The target is a CPCC family cysteine-rich protein from Bacillota; the sequence may be one domain of it.

Target sequence: MTKLRDRTLFTTQQKPIKCPVCGEEYVDKYSICSICNWENDPVQLWKPDTRGGANHMSLSEAREAWKKGEPIT

Starting binder sequence: MSKMSREEAFELFVEEIEPLIDILAKEKKKAKGKDKEEVEYINEILEIILDSLEHNEKKGLYNPKAEELKEKIKSIL

Here is the predicted structure of the unmutated complex.
């Protein structure tokens, strides 16, 4: 089992974080922020310019959309 | 402006992560037996990528390349 090493990084990834888009609400891994609709995808968090994970748009695009009052998808 | 479906967006996601998996496999091979912390870090990243691919499959997104990448990751771990 690779879980011992995964627990170190996994513990960090398991903690709720403030939504990386709006900063208003704490979200768990893969939880959808109720305020801005961003789904907390660890790959897109790690690679903010990557589209097509849990969210259609990238984290960078979502941050821009939020500033403009545009929908996050 | 792209009018991609959710499925097409996932296809781009898979295309972007494939070279990352290849880089991680190469770096793991170089670090093995020399840098235990680097190996553990690489394994953690690979597990995160695998979990993401599985999460998208649970949402009903299917992509034959994604299936290949999941098997590749499992073989590296």
């Amino acid at each position: 089992m690779t879980k011992l090493r995964d627990r170190t990084l996994f513990t960090t990834q398991q903690k709720p974080i403030k939504c990386p888009v709006c900063g208003e609400e704490y979200v768990d891994k893969y939880s959808i922020c109720s305020i801005c609709n961003w789904e907390n995808d660890p790959v897109q968090l790690w690679k903010p310019d990557t589209r097509g994970g849990a969210n259609h748009m990238s984290l960078s695009e979502a941050r821009e959309a939020w500033k403009k009052g545009e929908p996050i998808t | 402006m792209s009018k991609m479906s959710r499925e097409e967006a996932f296809e781009l996601f898979v295309e972007e992560i494939e070279p990352l998996i290849d880089i991680l496999a190469k770096e793991k091979k170089k670090a093995k037996g020399k840098d235990k912390e680097e190996v553990e870090y690489i394994n953690e990243i690979l597990e995160i990528i695998l979990d993401s691919l599985e999460h998208n499959e649970k949402k009903g997104l299917y992509n034959p390349k994604a299936e290949e990448l999941k098997e590749k990751i499992k073989s590296i771990l």

Every structure and every effect described here was computed by a model, and none has been tested at the bench.

## Mutant 1: position 49

The first change was valine in place of Ile49, and predicted binding was unchanged against the reference, which at this point was the starting design. Ile49 sits on the binder's helix 2, where it only grazed the target's Val43 and Trp46. Valine made the same light contact. The two side chains are both greasy and differ little in size, which probably explains the result. The reference kept Ile49.

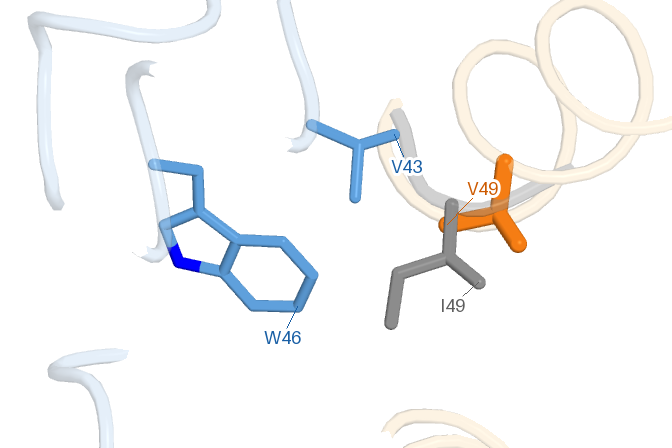
Close-up of valine in place of Ile49, with the old side chain in gray, the new one in orange and the target's Val43 and Trp46 in blue. Here and below, any dashes link polar atoms that lie close in one sampled model; only those that persist from model to model count as bonds in the text.

## Mutant 2: positions 45, 51 and 56

This mutant combined three helix 2 changes: valine in place of Ile45, tyrosine in place of Asp51 and aspartate in place of Asn56. It was a poorer predicted binder than the reference. Ile45 had packed against the target's Trp46, Asp51 had formed a salt bridge with the target's Lys29, and Asn56 had lightly touched Gly52, Gly53 and Ala54. The model gave no reliable placement for the new side chains. Tyrosine has no negative charge to offer Lys29, a likely cost, but the three changes were not separated. The reference stayed as it was.

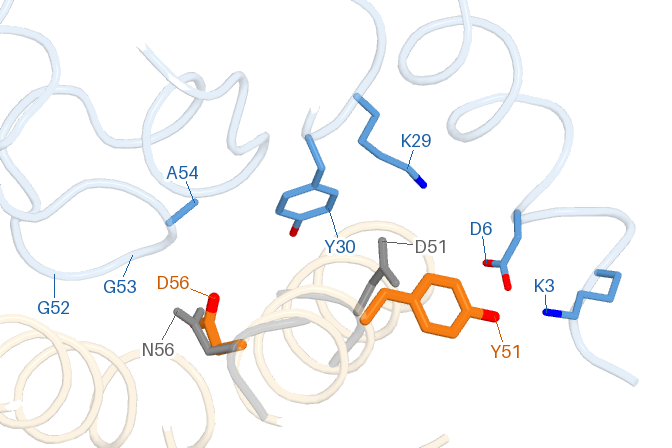
Close-up of aspartate in place of Asn56 and tyrosine in place of Asp51, laid onto the earlier design's pose, near the target's Lys3, Asp6, Lys29, Tyr30, Gly52, Gly53 and Ala54.

## Mutant 3: positions 4, 6 and 40

Here valine replaced Met4, lysine replaced Arg6 and arginine replaced Glu40. Together they were predicted to be harmful. Met4, in the loop before helix 1, had hydrogen-bonded through its backbone to the target's His56. Arg6, on helix 1, had used its side chain to hydrogen-bond to the backbone of Gly53 and Ala54 while packing on His56. Glu40, on helix 2, had no steady target contact. The mutant's own contacts could not be read with confidence. Lysine keeps the positive charge but has fewer hydrogen-bonding groups than arginine, which may have mattered. All three changes were dropped.

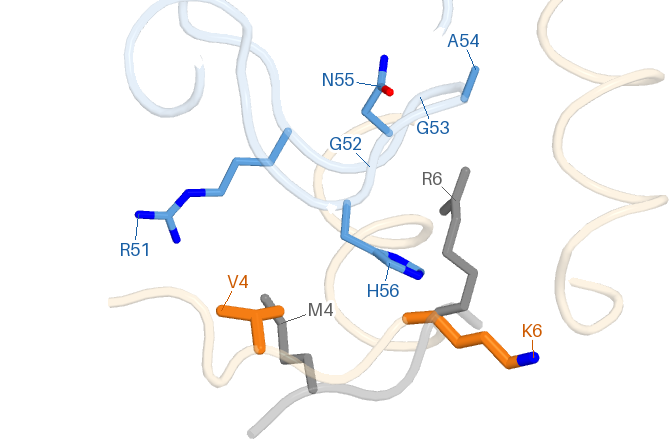
Close-up of lysine in place of Arg6 and valine in place of Met4, near the target's Arg51, Gly52, Gly53, Ala54, Asn55 and His56.

## Mutant 4: position 52

A single change, phenylalanine in place of Ser52, was expected to reduce affinity. Ser52 lies on helix 2, and its backbone had hydrogen-bonded to the target's Tyr30. Where the phenylalanine would sit remained uncertain. A large aromatic ring may simply have been too bulky for a site that had held a small side chain. Ser52 was retained.

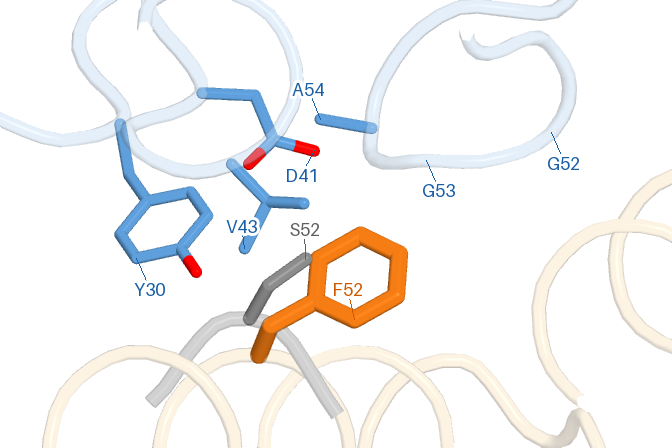
Close-up of phenylalanine in place of Ser52, near the target's Tyr30, Asp41, Val43, Gly52, Gly53 and Ala54.

## Mutant 5: positions 6, 9 and 13

Three helix 1 changes came together: glutamine in place of Arg6, isoleucine in place of Ala9 and asparagine in place of Phe13. Predicted binding was reduced. In the reference, Arg6 held the backbone of Gly53 and Ala54, Ala9 packed on His56, and Phe13 covered Val43, Thr50, Arg51, Gly52 and Gly53 of the target. The mutant's interface was not modelled dependably. Glutamine lacks arginine's charge and asparagine is polar where phenylalanine was greasy; either could have contributed, and the mutant cannot say which. The reference did not change.

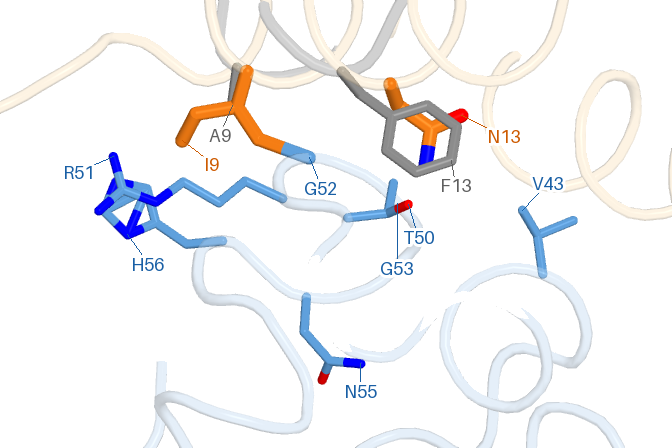
Close-up of asparagine in place of Phe13 and isoleucine in place of Ala9, near the target's Val43, Thr50, Arg51, Gly52, Gly53, Asn55 and His56.

## Mutant 6: positions 13, 49 and 52

Tyrosine in place of Phe13, tryptophan in place of Ile49 and aspartate in place of Ser52 made up the next mutant, which was a poorer predicted binder. Phe13 had its broad packing to lose, Ile49 only a light touch on Val43 and Trp46, and Ser52 its backbone hydrogen bond to Tyr30. No trustworthy new contacts emerged. Tyrosine adds a polar hydroxyl to the ring, and aspartate adds a charge, but blame could not be assigned among the three. None was carried forward.

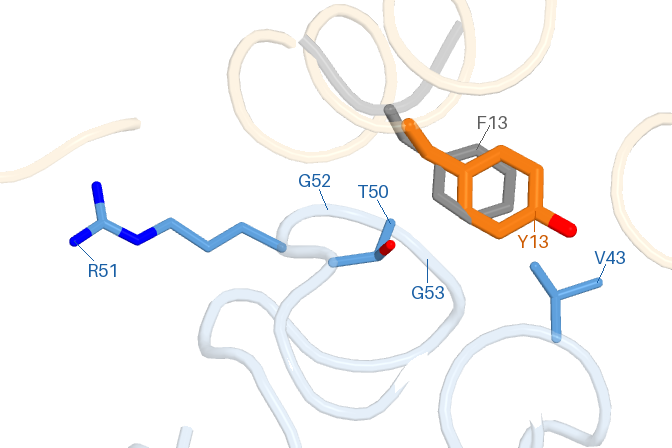
Close-up of tyrosine in place of Phe13, laid onto the earlier design's pose, near the target's Val43, Thr50, Arg51, Gly52 and Gly53.

## Mutant 7: positions 13, 16 and 45

This mutant carried glycine in place of Phe13, lysine in place of Glu16 and threonine in place of Ile45. As a set they were predicted to be harmless. Yet contacts were plainly lost: glycine only brushed Thr50 and Arg51, and lysine lightly touched Asp49 and Thr50, where Glu16 had hydrogen-bonded to Thr50. The backbone bond from Ser52 to Tyr30 also disappeared. Threonine still packed on Trp46 and added the target's Leu9. That small gain does not obviously balance the losses, so the contacts leave the result unexplained. The reference kept its original residues.

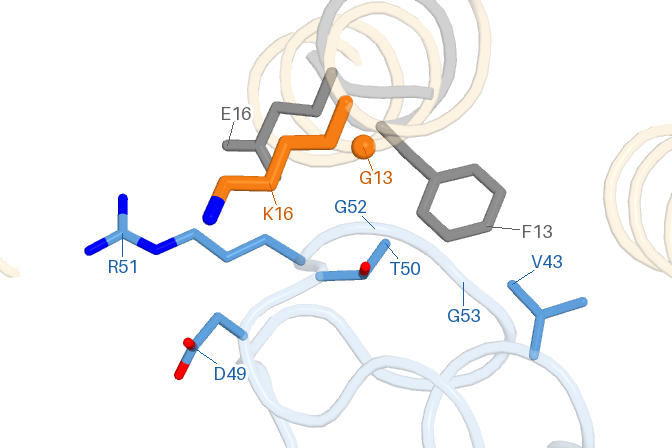
Close-up of glycine in place of Phe13 and lysine in place of Glu16, near the target's Val43, Asp49, Thr50, Arg51, Gly52 and Gly53.

## Mutant 8: position 13

Tryptophan in place of Phe13, tested alone, was predicted to be harmful. Phe13 packed on Val43 and the stretch from Thr50 to Gly53; the tryptophan had no dependable pose. Both residues are aromatic and greasy, so size is the likelier problem: the larger ring system may not have fitted here. Phe13 stayed.

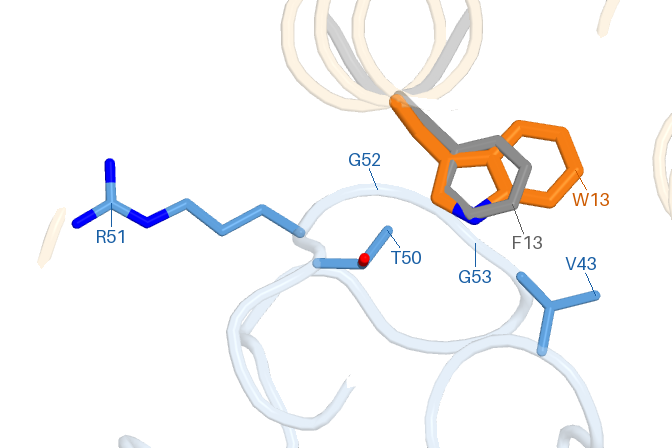
Close-up of tryptophan in place of Phe13, near the target's Val43, Thr50, Arg51, Gly52 and Gly53.

## Mutant 9: position 48

With methionine in place of Ile48, on helix 2, predicted binding was improved. Isoleucine had packed on the target's Leu9, Gln13 and Pro42. Methionine kept Pro42 but exchanged the other two for Val43 and Trp46, and Ser52 gained a hydrogen bond to Asp41. Methionine's longer, flexible, greasy side chain probably suited this nonpolar patch. Met48 entered the reference.

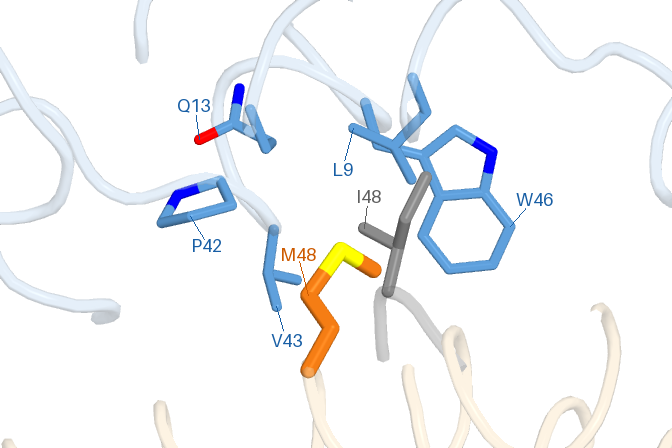
Close-up of methionine in place of Ile48, near the target's Leu9, Gln13, Pro42, Val43 and Trp46.

## Mutant 10: position 44

Asparagine in place of Glu44 left predicted binding unchanged. Glu44, on helix 2, had packed on the target's Phe10, while asparagine made no steady contact. Nearby, the binder's Glu38 swapped a salt bridge with the target's Arg5 for one with Arg7, and Tyr41 lost its packing on Arg5. The exchanged salt bridge may have helped to even things out. Glu44 was kept.

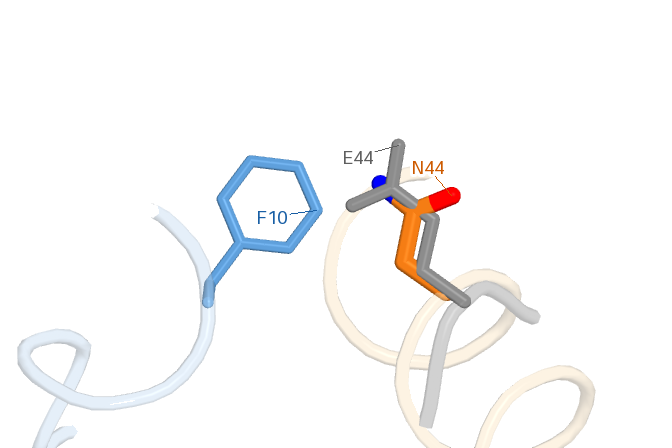
Close-up of asparagine in place of Glu44, near the target's Phe10.

## Mutant 11: position 51

Glutamate in place of Asp51 was expected to enhance affinity. In the reference of that moment, Asp51 merely grazed Tyr30, having lost the salt bridge to Lys29 seen in the starting design. Glutamate formed that bridge. It carries the same negative charge on a longer side chain, which likely helped it reach the lysine. Glu51 joined Met48 in the reference.

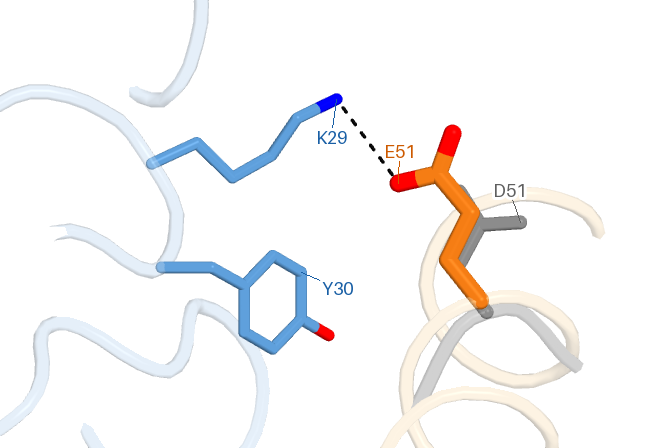
Close-up of glutamate in place of Asp51, near the target's Lys29 and Tyr30.

## Mutant 12: positions 6, 13 and 49

Lysine in place of Arg6, leucine in place of Phe13 and methionine in place of Ile49 were combined, and predicted binding fell sharply. Arg6 had been bonding to the backbone of Gly53 and packing on His56, Phe13 had kept its wide contact, and Ile49 had been packing on Trp46. The model lost confidence in all three replacements. Leucine is greasy but lacks an aromatic ring, a possible part of the cost, though the changes were never separated. The reference was untouched.

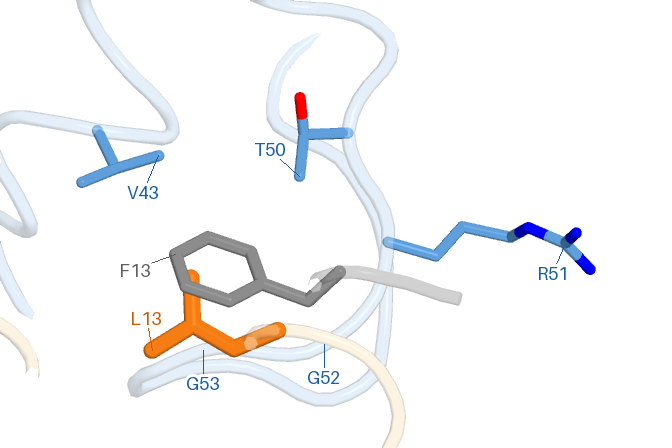
Close-up of leucine in place of Phe13, near the target's Val43, Thr50, Arg51, Gly52 and Gly53.

## Mutant 13: positions 1, 45 and 52

Asparagine in place of Met1, valine in place of Ile45 and glycine in place of Ser52 together gave a better predicted binder. The contacts hardly foretold it. Met1 had packed on His56 and Met57, and asparagine touched nothing steadily. Valine preserved the packing on Phe10 and Trp46. Glycine gave up Ser52's hydrogen bonds to Tyr30 and Asp41 and its packing on Val43, leaving a faint touch on Tyr30. Glu51 added packing on Lys29, but that alone does not account for the gain. All three changes entered the reference.

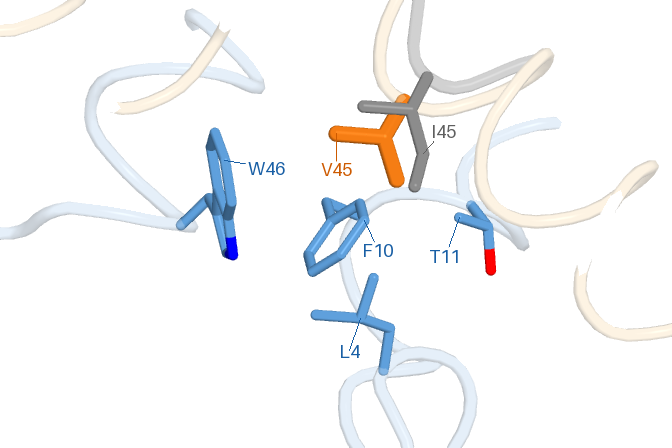
Close-up of valine in place of Ile45, near the target's Leu4, Phe10, Thr11 and Trp46.

## Mutant 14: positions 1, 20 and 56

Glutamine in place of Asn1, alanine in place of Leu20 and aspartate in place of Asn56 were predicted to be strongly harmful as a group. Position 1 had no steady contact before or after. On helix 1, Leu20 had packed on Trp46 and Lys47; alanine kept only Trp46. Asp56 still lightly touched Gly53 and Ala54, but His55 lost its packing on Ala54. Alanine's smaller greasy surface is a plausible contributor, not a proven one. The reference was retained.

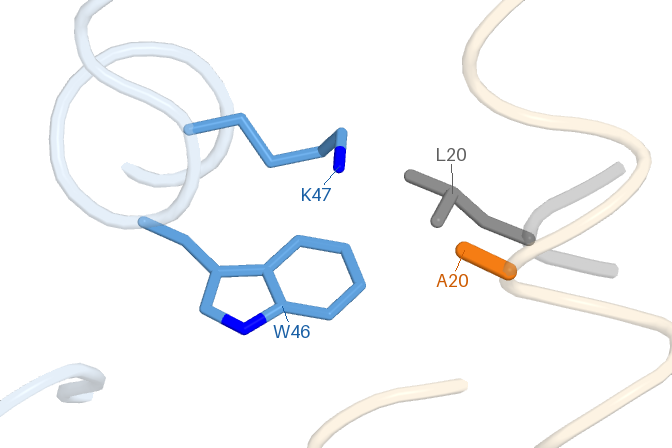
Close-up of alanine in place of Leu20, near the target's Trp46 and Lys47.

## Mutant 15: position 49

Phenylalanine in place of Ile49 left predicted binding about level with the reference. The new ring packed on Val43 as well as Trp46, and Glu16 gained a salt bridge with Lys47. Against that, Arg6 lost its hydrogen bond to the backbone of Gly53. These gains and losses may have offset one another. Ile49 remained.

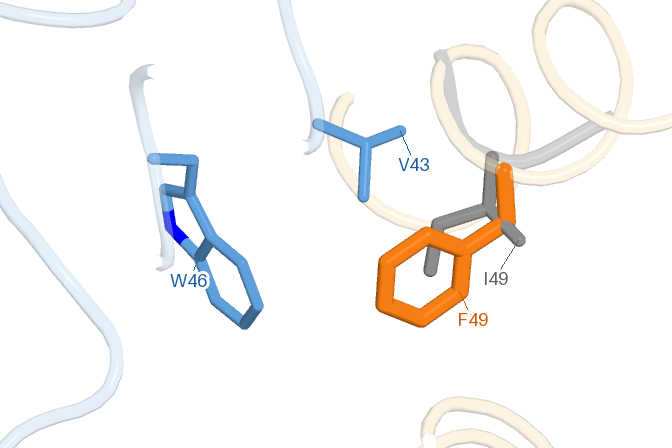
Close-up of phenylalanine in place of Ile49, near the target's Val43 and Trp46.

## Mutant 16: position 52

Leucine in place of Gly52 was predicted to be helpful. Glycine had scarcely met Tyr30; leucine packed on Tyr30, Asp41, Val43, Gly53 and Ala54, and its backbone hydrogen-bonded to Tyr30. Arg6 and Asn56 gained hydrogen bonds to the backbone of Ala54 and Gly53, respectively, although Phe13, Glu16 and Leu20 each lost some packing. A greasy side chain of middling size probably filled space that glycine left open. Leu52 became part of the reference.

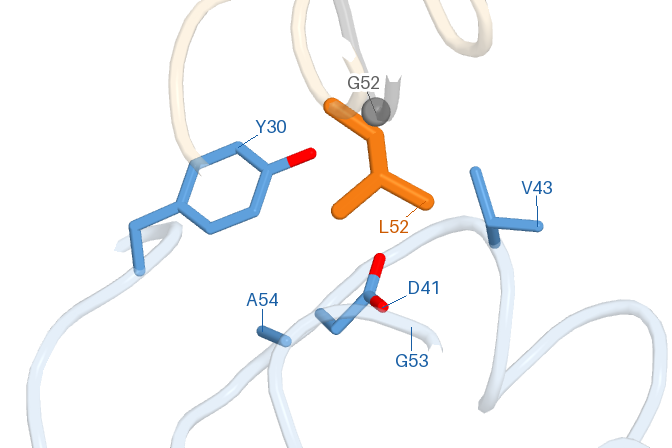
Close-up of leucine in place of Gly52, near the target's Tyr30, Asp41, Val43, Gly53 and Ala54.

## Mutant 17: position 67

Aspartate in place of Glu67, on helix 3, made no real difference to predicted binding. Neither residue had a steady target contact, and the negative charge was preserved, so little change would be expected. Glu67 stayed.

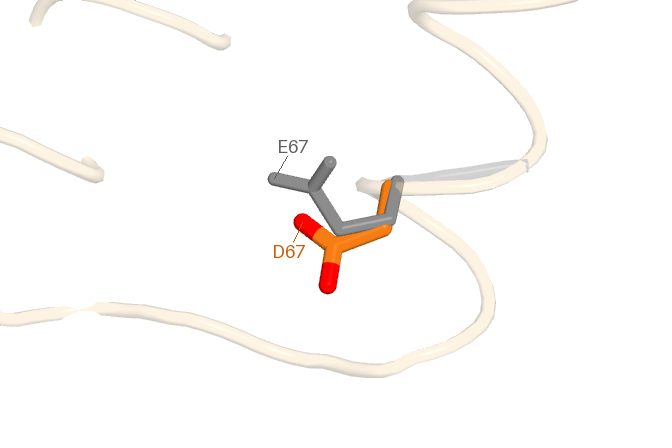
Close-up of aspartate in place of Glu67, with no target residue close enough to be drawn.

## The final design and what this target wants

The best design was the reference left after mutant 16. It carried Asn1, Val45, Met48, Glu51 and Leu52, and was a far better predicted binder than the start.

Final binder sequence: NSKMSREEAFELFVEEIEPLIDILAKEKKKAKGKDKEEVEYINEVLEMILELLEHNEKKGLYNPKAEELKEKIKSIL

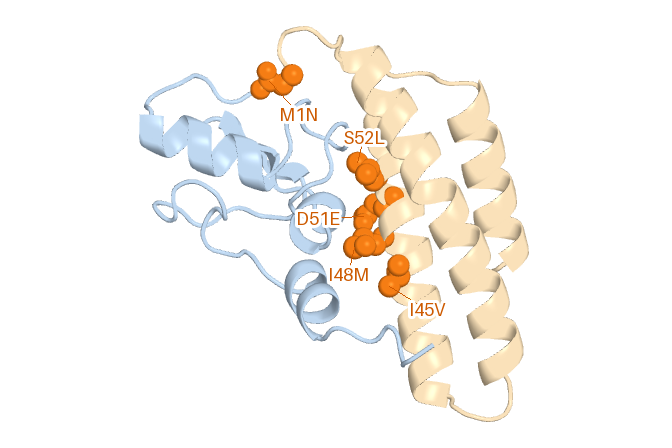
The whole final complex, with the target in pale blue, the binder in pale orange and the side chains that differ from the start as orange spheres.

The predictions favored a greasy helix 2 face against the target's Pro42, Val43 and Trp46. Methionine at position 48 was supported by a change made alone. Position 49 tolerated isoleucine, valine or phenylalanine. Valine at 45 appeared in both a poorer and a better mutant, so its own effect is unsettled.

Position 51 favored a negative charge that reaches the target's Lys29, with glutamate ahead of aspartate. Position 52 favored leucine over glycine in the later reference, while phenylalanine was unfavorable in place of serine in the earlier one. A greasy side chain of moderate size seems the safest choice there.

On helix 1, Phe13 packed on Val43, Thr50 and Gly52 in the final model. Tryptophan was unfavorable there on its own, and tyrosine, asparagine and leucine appeared only in poorer combinations. The glycine combination held level, however, so phenylalanine is a sensible choice rather than a proven need. Arg6 reached the backbone of Gly53 and Ala54, and every mutant that replaced it was poorer, but always alongside other changes. The same caution covers Leu20, which offers greasy contact to Trp46, and Asn56, which bonds to the backbone of Gly53.

The predictions therefore advise keeping these helix 1 contacts, matching Lys29 with a negative charge, and avoiding oversized rings at positions 13 and 52.